A lone histidine sits among the arginines and lysines of this binding site, a positively charged patch of helix, strand and glycine-rich loop on a bacterial BadM/Rrf2 family transcriptional regulator. The binder is a helical minibinder of 85 residues.

Target sequence: MRLTVYSDYAFRVLIYLGTRQGERATIRGIAECYDISRNHLTKVVHQLGARGYIETVRGKGGGLQLTRDPEGINVGAVLRDTEEGFGLVECMRPEGRGKCRIQGSCRLQGILGEATQAFLAVLDRYTLADLLQNRTALQQLLDGPMGAGGEEGTAGGPARRSTPS

Starting binder: GGGSLESLFDDFMDEFEAFIAADDDEDDRENRKGRREARIERMQRKKEEFEREFAKNGNSEDDRELYRFFLDFYRQFLLLALANS

A model of the two together, with the target as the first chain:
């Protein structure tokens, strides 16, 4: 099972904003922090805004912020809002619907649907607050120059690089 | 290098995010009003330029999606720019 880039970046945006409650952010700043495409983040921000997870606030220090406390943001709900059914096999994807001859009588499609619901049931037990339990470590990693300078730090800990380009 | 539409969109988003972060308190009302009017005019020109380019060369699904995002951010800009008028 593979999450889309939009789901991956949606969680990164929410984590970024969650570590900086009381501060507002820009799409440009988040993209530089994670060293990822601004165009991809713009799509993610638009989607999160339409779903009511984030909002834009104007004025000195204005930018993006969460609309609710991290405890009120369910991980499984975010994933449902950013995925189109996970597309495990062709007939479960919008572009593949109706191409399989046995689709109306296929037991595999039903079984994979059950597996998908079990996966989401695990995620439904968690909130953004659970993702932020190590807030201090996250803040240190996000405040570093790594995303702005393009420099690669020598890995001595659990830090991960993500370069979608 | 992105296409011309991507360049115009990036230019618009730079101005949009600068607008969001701008300090528009009421310390200098006449300058604030002038800045708001100039900003609205600049953004309207950017919208017109994007639409001219889209009419000439906007024919992919990616181009149509970019235009939808442009319009949504433009509407958000107008709402915020006019909120205190």
């Amino acid at each position: 099972m593979r999450l889309t880039v939009y789901s991956d970046y949606a969680f990164r945006v929410l984590i970024y904003l969650g570590t900086r409650q009381g501060e507002r952010a820009t799409i440009r700043g988040i993209a530089e922090c994670y060293d990822i495409s601004r165009n991809h983040l713009t799509k993610v921000v638009h989607q999160l805004g339409a779903r009511g997870y984030i909002e834009t606030v104007r004025g000195k220090g204005g930018g993006l912020q969460l609309t609710r406390d991290p405890e009120g943001i369910n991980v499984g709900a975010v994933l449902r809002d950013t995925e189109e059914g996970f597309g495990l096999v062709e007939c479960m994807r919008p572009e593949g619907r109706g191409k399989c001859r046995i689709q109306g009588s296929c037991r595999l499609q039903g079984i994979l649907g059950e597996a998908t619901q079990a996966f989401l049931a695990v995620l439904d037990r968690y909130t953004l607050a659970d993702l932020l339990q190590n807030r201090t470590a996250l803040q240190q990693l996000l405040d570093g120059p790594m995303g702005a300078g393009g420099e690669e730090g020598t890995a001595g800990g659990p830090a991960r690089r993500s370069t979608p380009s | 290098g992105g296409g011309s539409l991507e360049s115009l969109f990036d230019d618009f988003m730079d101005e949009f995010e600068a607008f969001i972060a701008a300090d528009d308190d009421e310390d200098d009302r006449e300058n604030r009003k002038g800045r708001r009017e100039a900003r609205i005019e600049r953004m309207q020109r950017k919208k017109e330029e994007f639409e001219r380019e889209f009419a000439k060369n906007g024919n992919s699904e990616d181009d149509r999606e970019l235009y939808r995002f442009f319009l949504d951010f433009y509407r958000q800009f107008l709402l915020l720019a006019l909120a205190n008028s």

All structures and effects here come from computation, not experiment. Every edit is to the binder, and each variant is compared with the working design, the best one so far.

## Variant 1: E17->P, F69->M

Scoring E17->P with F69->M suggests much poorer binding. In the binder's first helix, E17 packs on target T26 and I27, hydrogen-bonds to the backbone of I27 and R28, and forms a salt bridge with R38. F69, in the third helix, lies against target K43 and H46. The variant has no reliable pose. Proline cannot replace those polar contacts and strains helices, though M69 may share the blame.

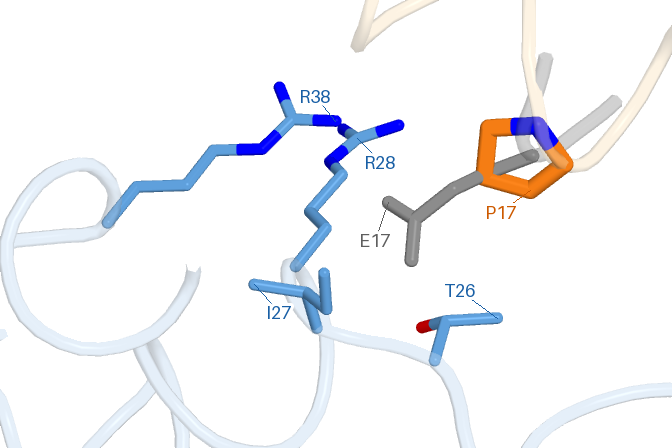
E17->P overlaid on the earlier pose near target T26, I27, R28 and R38, with the old side chain gray, the new one orange and target residues blue. Each close-up shows one of several predicted models, with close polar atoms joined by dashes; the text follows the consensus of the predictions, so the two can differ.

## Variant 2: F69->H

The predicted grip of the F69->H variant neither tightens nor loosens. Histidine keeps the packing on target K43 and loses H46, while binder F73 picks up target I27. The changes may offset each other. F69 stays.

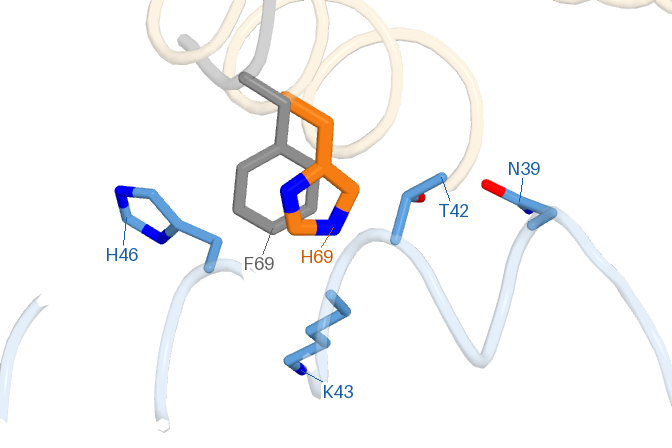
F69->H beside target N39, T42, K43 and H46.

## Variant 3: E17->V, F69->L

E17->V with F69->L is likely a major setback, and the model cannot place the binder with confidence. Leucine keeps position 69 hydrophobic, but valine has nothing to offer the target's backbone NH groups or R38. I suspect the lost glutamate, although the pair doesn't isolate it.

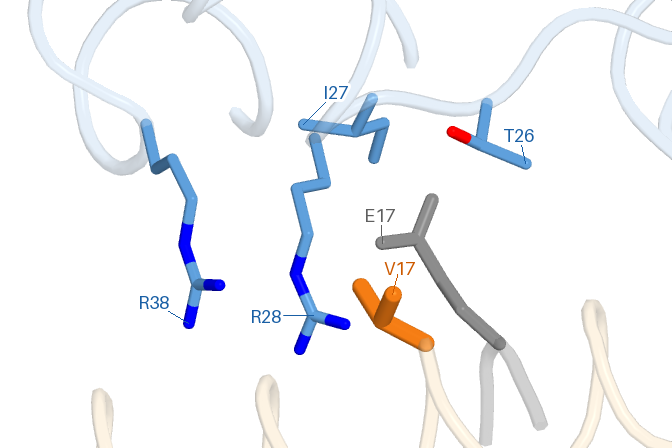
E17->V beside target T26, I27, R28 and R38.

## Variant 4: E17->R, F73->L

The computed outcome of E17->R with F73->L is a large loss of target engagement. No dependable pose emerges. Arginine would bring positive charge toward target R28 and R38, where repulsion is plausible, and leucine removes the third-helix ring that packs on target T42.

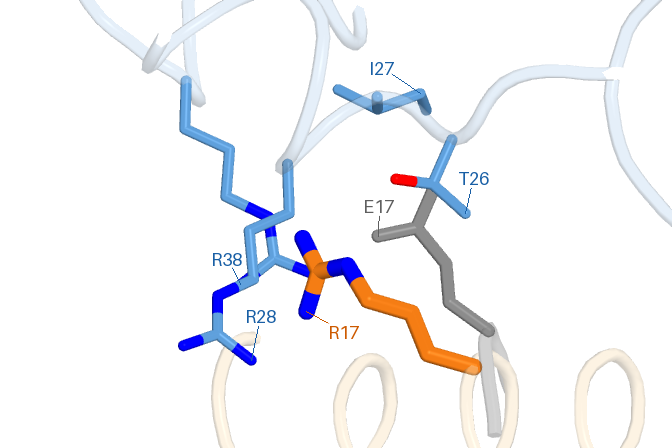
E17->R overlaid on the earlier pose near target T26, I27, R28 and R38.

## Variant 5: A21->D, L80->I

Scoring A21->D with L80->I suggests poorer binding. Binder A21 only grazes the target loop from G59 to G62, and L80 only brushes target R58, yet the pose becomes uncertain. Aspartate may sit badly against the loop's carbonyls, but such faint contacts explain little.

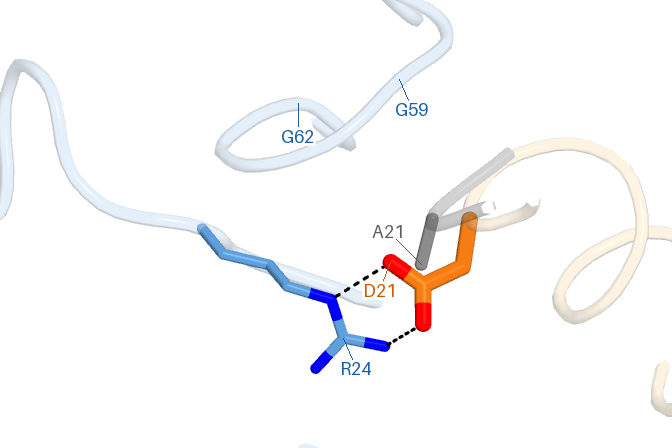
A21->D beside target R24, G59 and G62.

## Variant 6: E17->D, A21->V

The modelled grip loosens with E17->D and A21->V, again without a trustworthy pose. Aspartate keeps the charge but is a carbon shorter, perhaps too short to reach the backbone of target I27 and R28. Branched valine could also crowd the glycine loop.

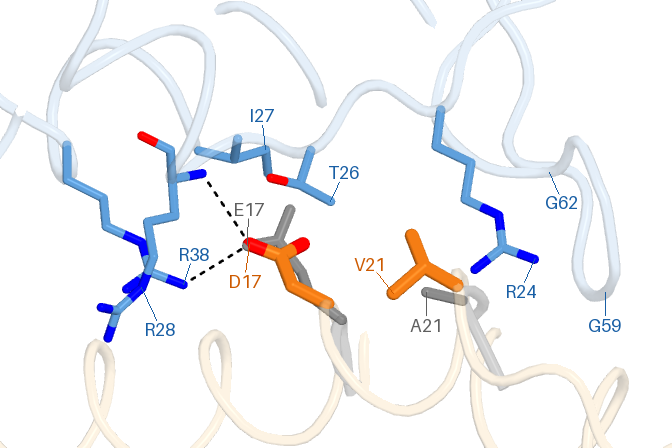
E17->D and A21->V near target R24, T26, I27, R28, R38, G59 and G62.

## Variant 7: E17->M, E65->R

E17->M with E65->R is likely a severe setback, with no well-defined complex. Methionine has glutamate's reach without its carboxylate. In the third helix, E65 forms a salt bridge with target K43, and arginine would set like charges together. Both edits remove an acid facing a basic surface, so either could be responsible.

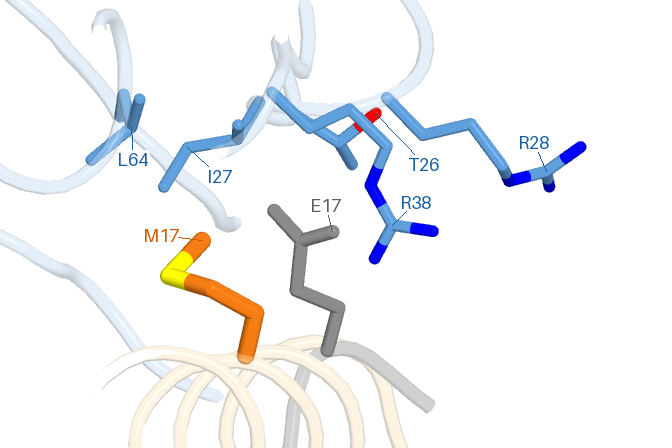
E17->M beside target T26, I27, R28, R38 and L64.

## Variant 8: D10->E, A21->R

The predicted outcome of D10->E with A21->R is an improvement. In the first helix, D10 hardly reaches target R38 and N39, whereas the longer E10 packs on both. R21 lies along target T26 and hydrogen-bonds to the backbone of G62, and binder M13 gains packing on target T42. Extra reach seems useful, though the credit cannot be divided. Both edits enter the working design.

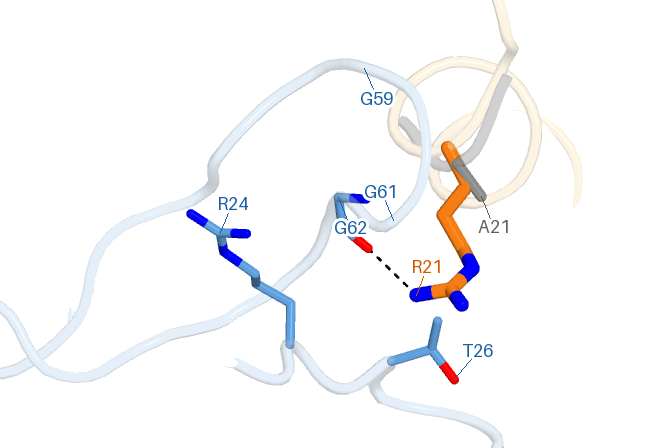
A21->R beside target R24, T26, G59, G61 and G62.

## Variant 9: I20->S, R21->M

Scoring I20->S with R21->M suggests weaker binding. Binder I20 packs on target T56 and makes a backbone-to-backbone hydrogen bond with G59, while little serine only skims the area. M21 packs on target R24 and T26 but loses the bond to G62, and binder D23 comes off target K60. New contacts from binder F16 to target T56 and binder F19 to the target's R58 backbone apparently don't compensate.

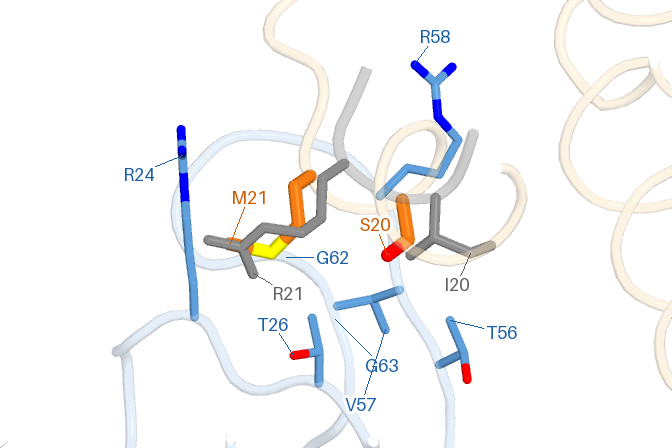
I20->S and R21->M near target R24, T26, T56, V57, R58, G62 and G63.

## Variant 10: L66->M

The predicted grip of the L66->M variant is about the same. Neither side chain at this third-helix position keeps steady contact with the target, which fits a neutral hydrophobic swap. The working design is unchanged.

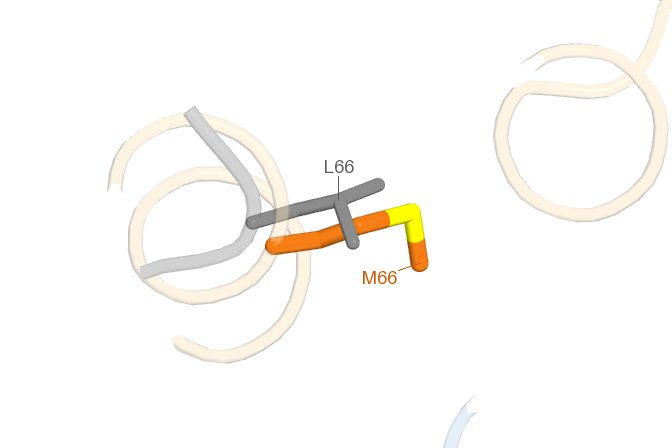
L66->M, with no target residue close enough to draw.

## Variant 11: D14->G

D14->G is likely a major setback. In the working design, first-helix D14 forms salt bridges with target R28 and R38, and without it there is no convincing pose. This single edit shows that the position matters to the prediction. Lost charge pairing is the natural explanation, though glycine may also weaken the helix.

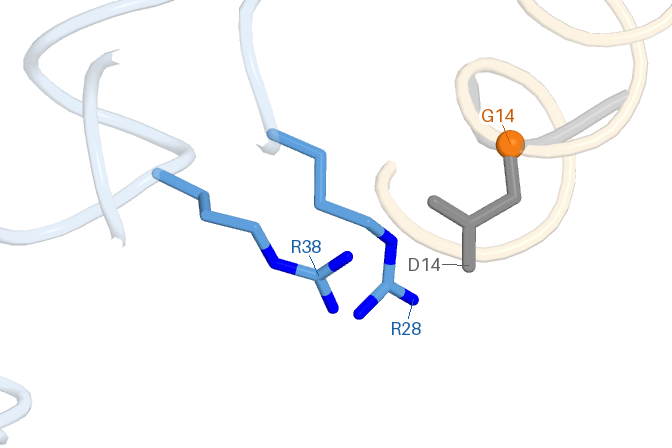
D14->G overlaid on the earlier pose near target R28 and R38.

## Variant 12: D72->Q

The computed outcome of D72->Q is a loss. Third-helix D72 packs on and hydrogen-bonds to target H46, and glutamine does both too, so the contacts don't explain the drop. Aspartate's charge or shorter length may suit the histidine better.

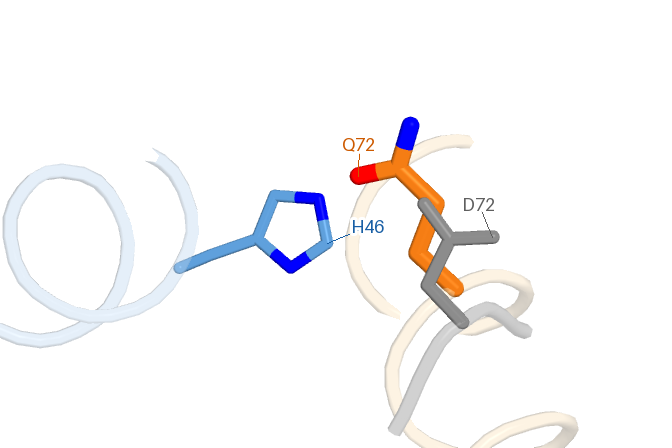
D72->Q beside target H46.

## Variant 13: F69->I

Scoring F69->I suggests much better binding. Isoleucine packs on target K43 and H46 just as phenylalanine does, and binder Q76 gains a hydrogen bond to target T56. Perhaps a compact, branched side chain lets the third helix settle better than the rings of phenylalanine or histidine. The earlier methionine and leucine came with E17 edits, so they say little about this position. I69 joins the working design.

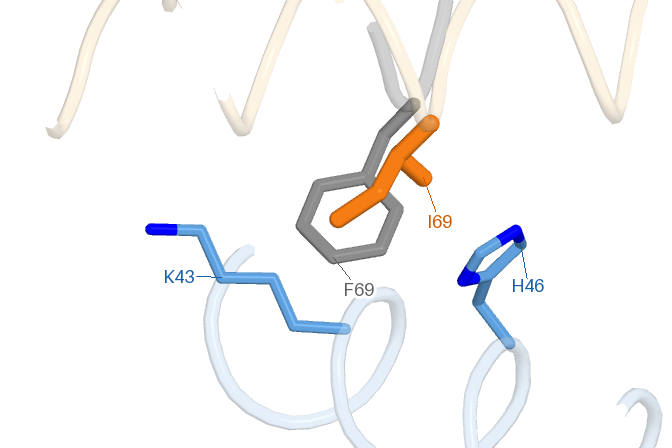
F69->I beside target K43 and H46.

## Variant 14: R36->I, L66->M

The modelled grip tightens with R36->I and L66->M. Position 36, in the second helix, has no lasting target contact before or after, and M66 gives up L66's faint touch on target K43, so contacts don't account for the gain. L66->M alone was neutral in an earlier design, which hints at R36->I, perhaps through reduced positive charge, without isolating it. Both are carried forward.

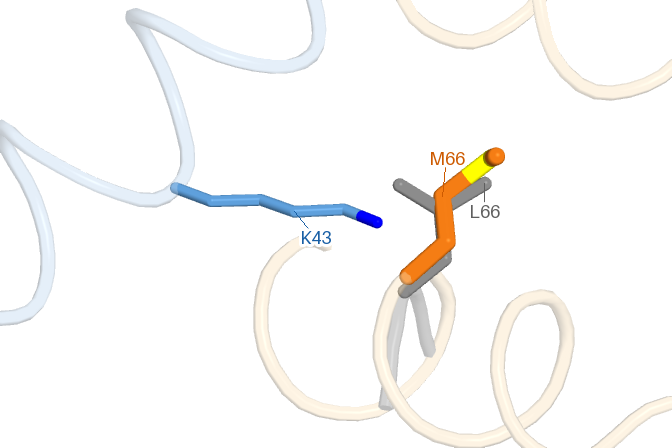
L66->M near target K43.

## Variant 15: A18->D, K56->R

A18->D with K56->R is likely a wash. First-helix A18 has no steady target contact, while D18 forms a salt bridge with target R28. Second-helix position 56 stays off the interface either way. Binder D14 already pairs with that arginine, so another acid may add little. Neither edit is kept.

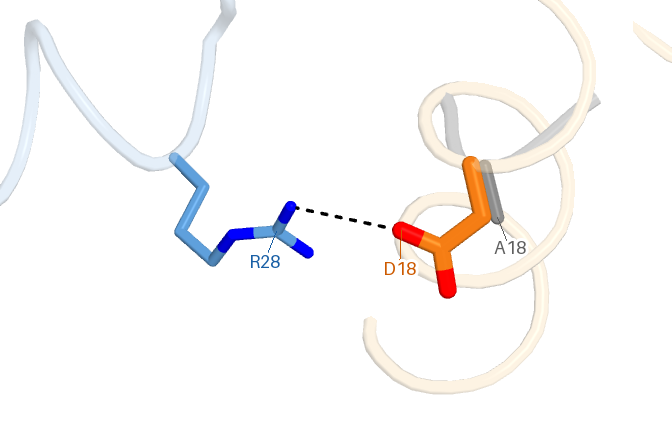
A18->D beside target R28.

## Variant 16: R39->H, L80->M

The predicted outcome of R39->H with L80->M is essentially no change. Second-helix position 39 has no steady target contact with either residue. M80 reaches target T56, which L80 does not, but the added packing brings no evident benefit in this pair. The working design stands.

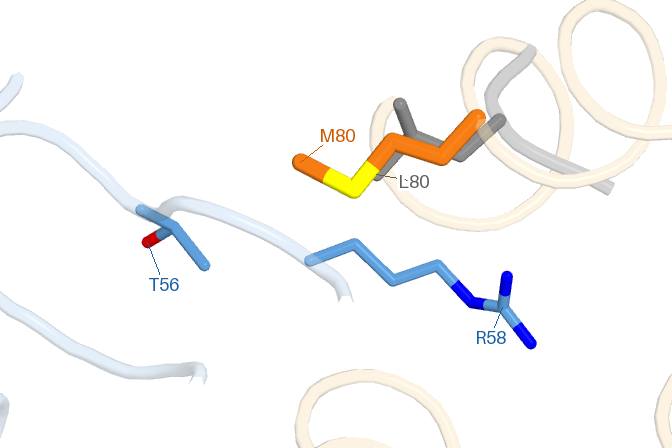
L80->M near target T56 and R58.

## Variant 17: F9->W, D72->E

Scoring F9->W with D72->E suggests poorer binding. In the first helix, tryptophan packs on target T42 as F9 does. E72 still touches target H46 but loses the hydrogen bond. Together with D72->Q, this hints that extra length at 72 is unwelcome, though the bulkier W9 could contribute. Both edits are dropped.

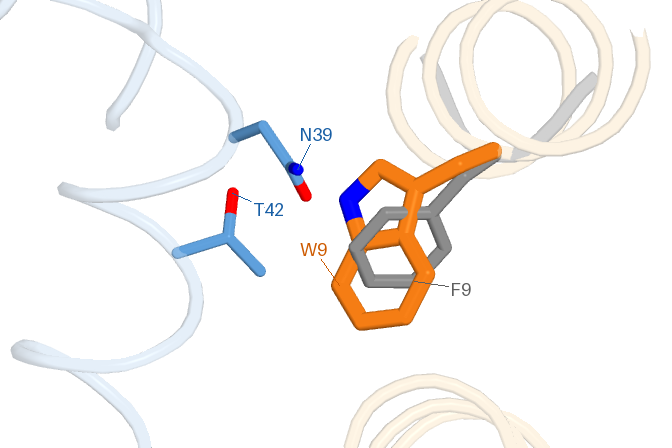
F9->W beside target N39 and T42.

## What this target wants

The best design overall is variant 14, carrying D10->E, A21->R, R36->I, L66->M and F69->I. It is predicted to bind much better than the start, with a confidently modelled interface.

Final binder: GGGSLESLFEDFMDEFEAFIRADDDEDDRENRKGRIEARIERMQRKKEEFEREFAKNGNSEDDREMYRIFLDFYRQFLLLALANS

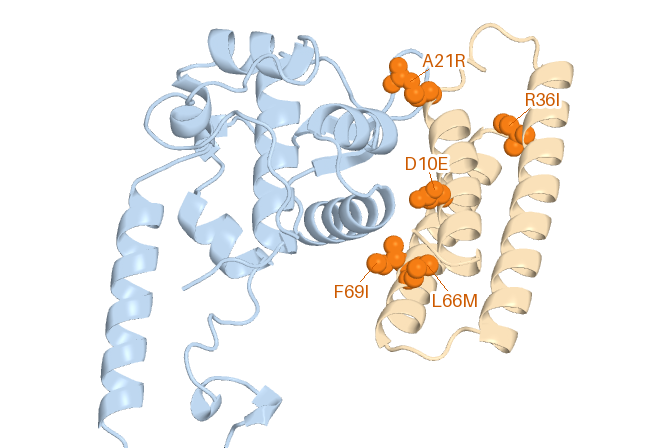
The final complex, with the target pale blue, the binder pale orange and side chains that differ from the start as orange spheres.

The predictions favor acids placed against the target's basic residues: binder D14 with R28 and R38, E65 with K43, and D24 with R58. Of these, only D14 was tested alone. They also favor glutamate at 17, bonding to the backbone of target I27 and R28. Every replacement there fared worse, although always alongside another edit.

Along the target helix, the models prefer compact hydrophobic I69 against K43 and H46, and short, acidic D72 at H46. Binder F9, M13 and F73 cover target T42, and E10 reaches N39. At the target's strand and glycine loop, the favored pair is I20, packing on T56 and bonding to G59, and R21, long enough to hydrogen-bond to G62.

On these predictions, avoid removing or reversing the interface acids, lengthening position 72, or stripping the bulk and hydrogen bonding from positions 20 and 21 together. An extra contact, such as those from D18 or M80, does not necessarily improve predicted binding.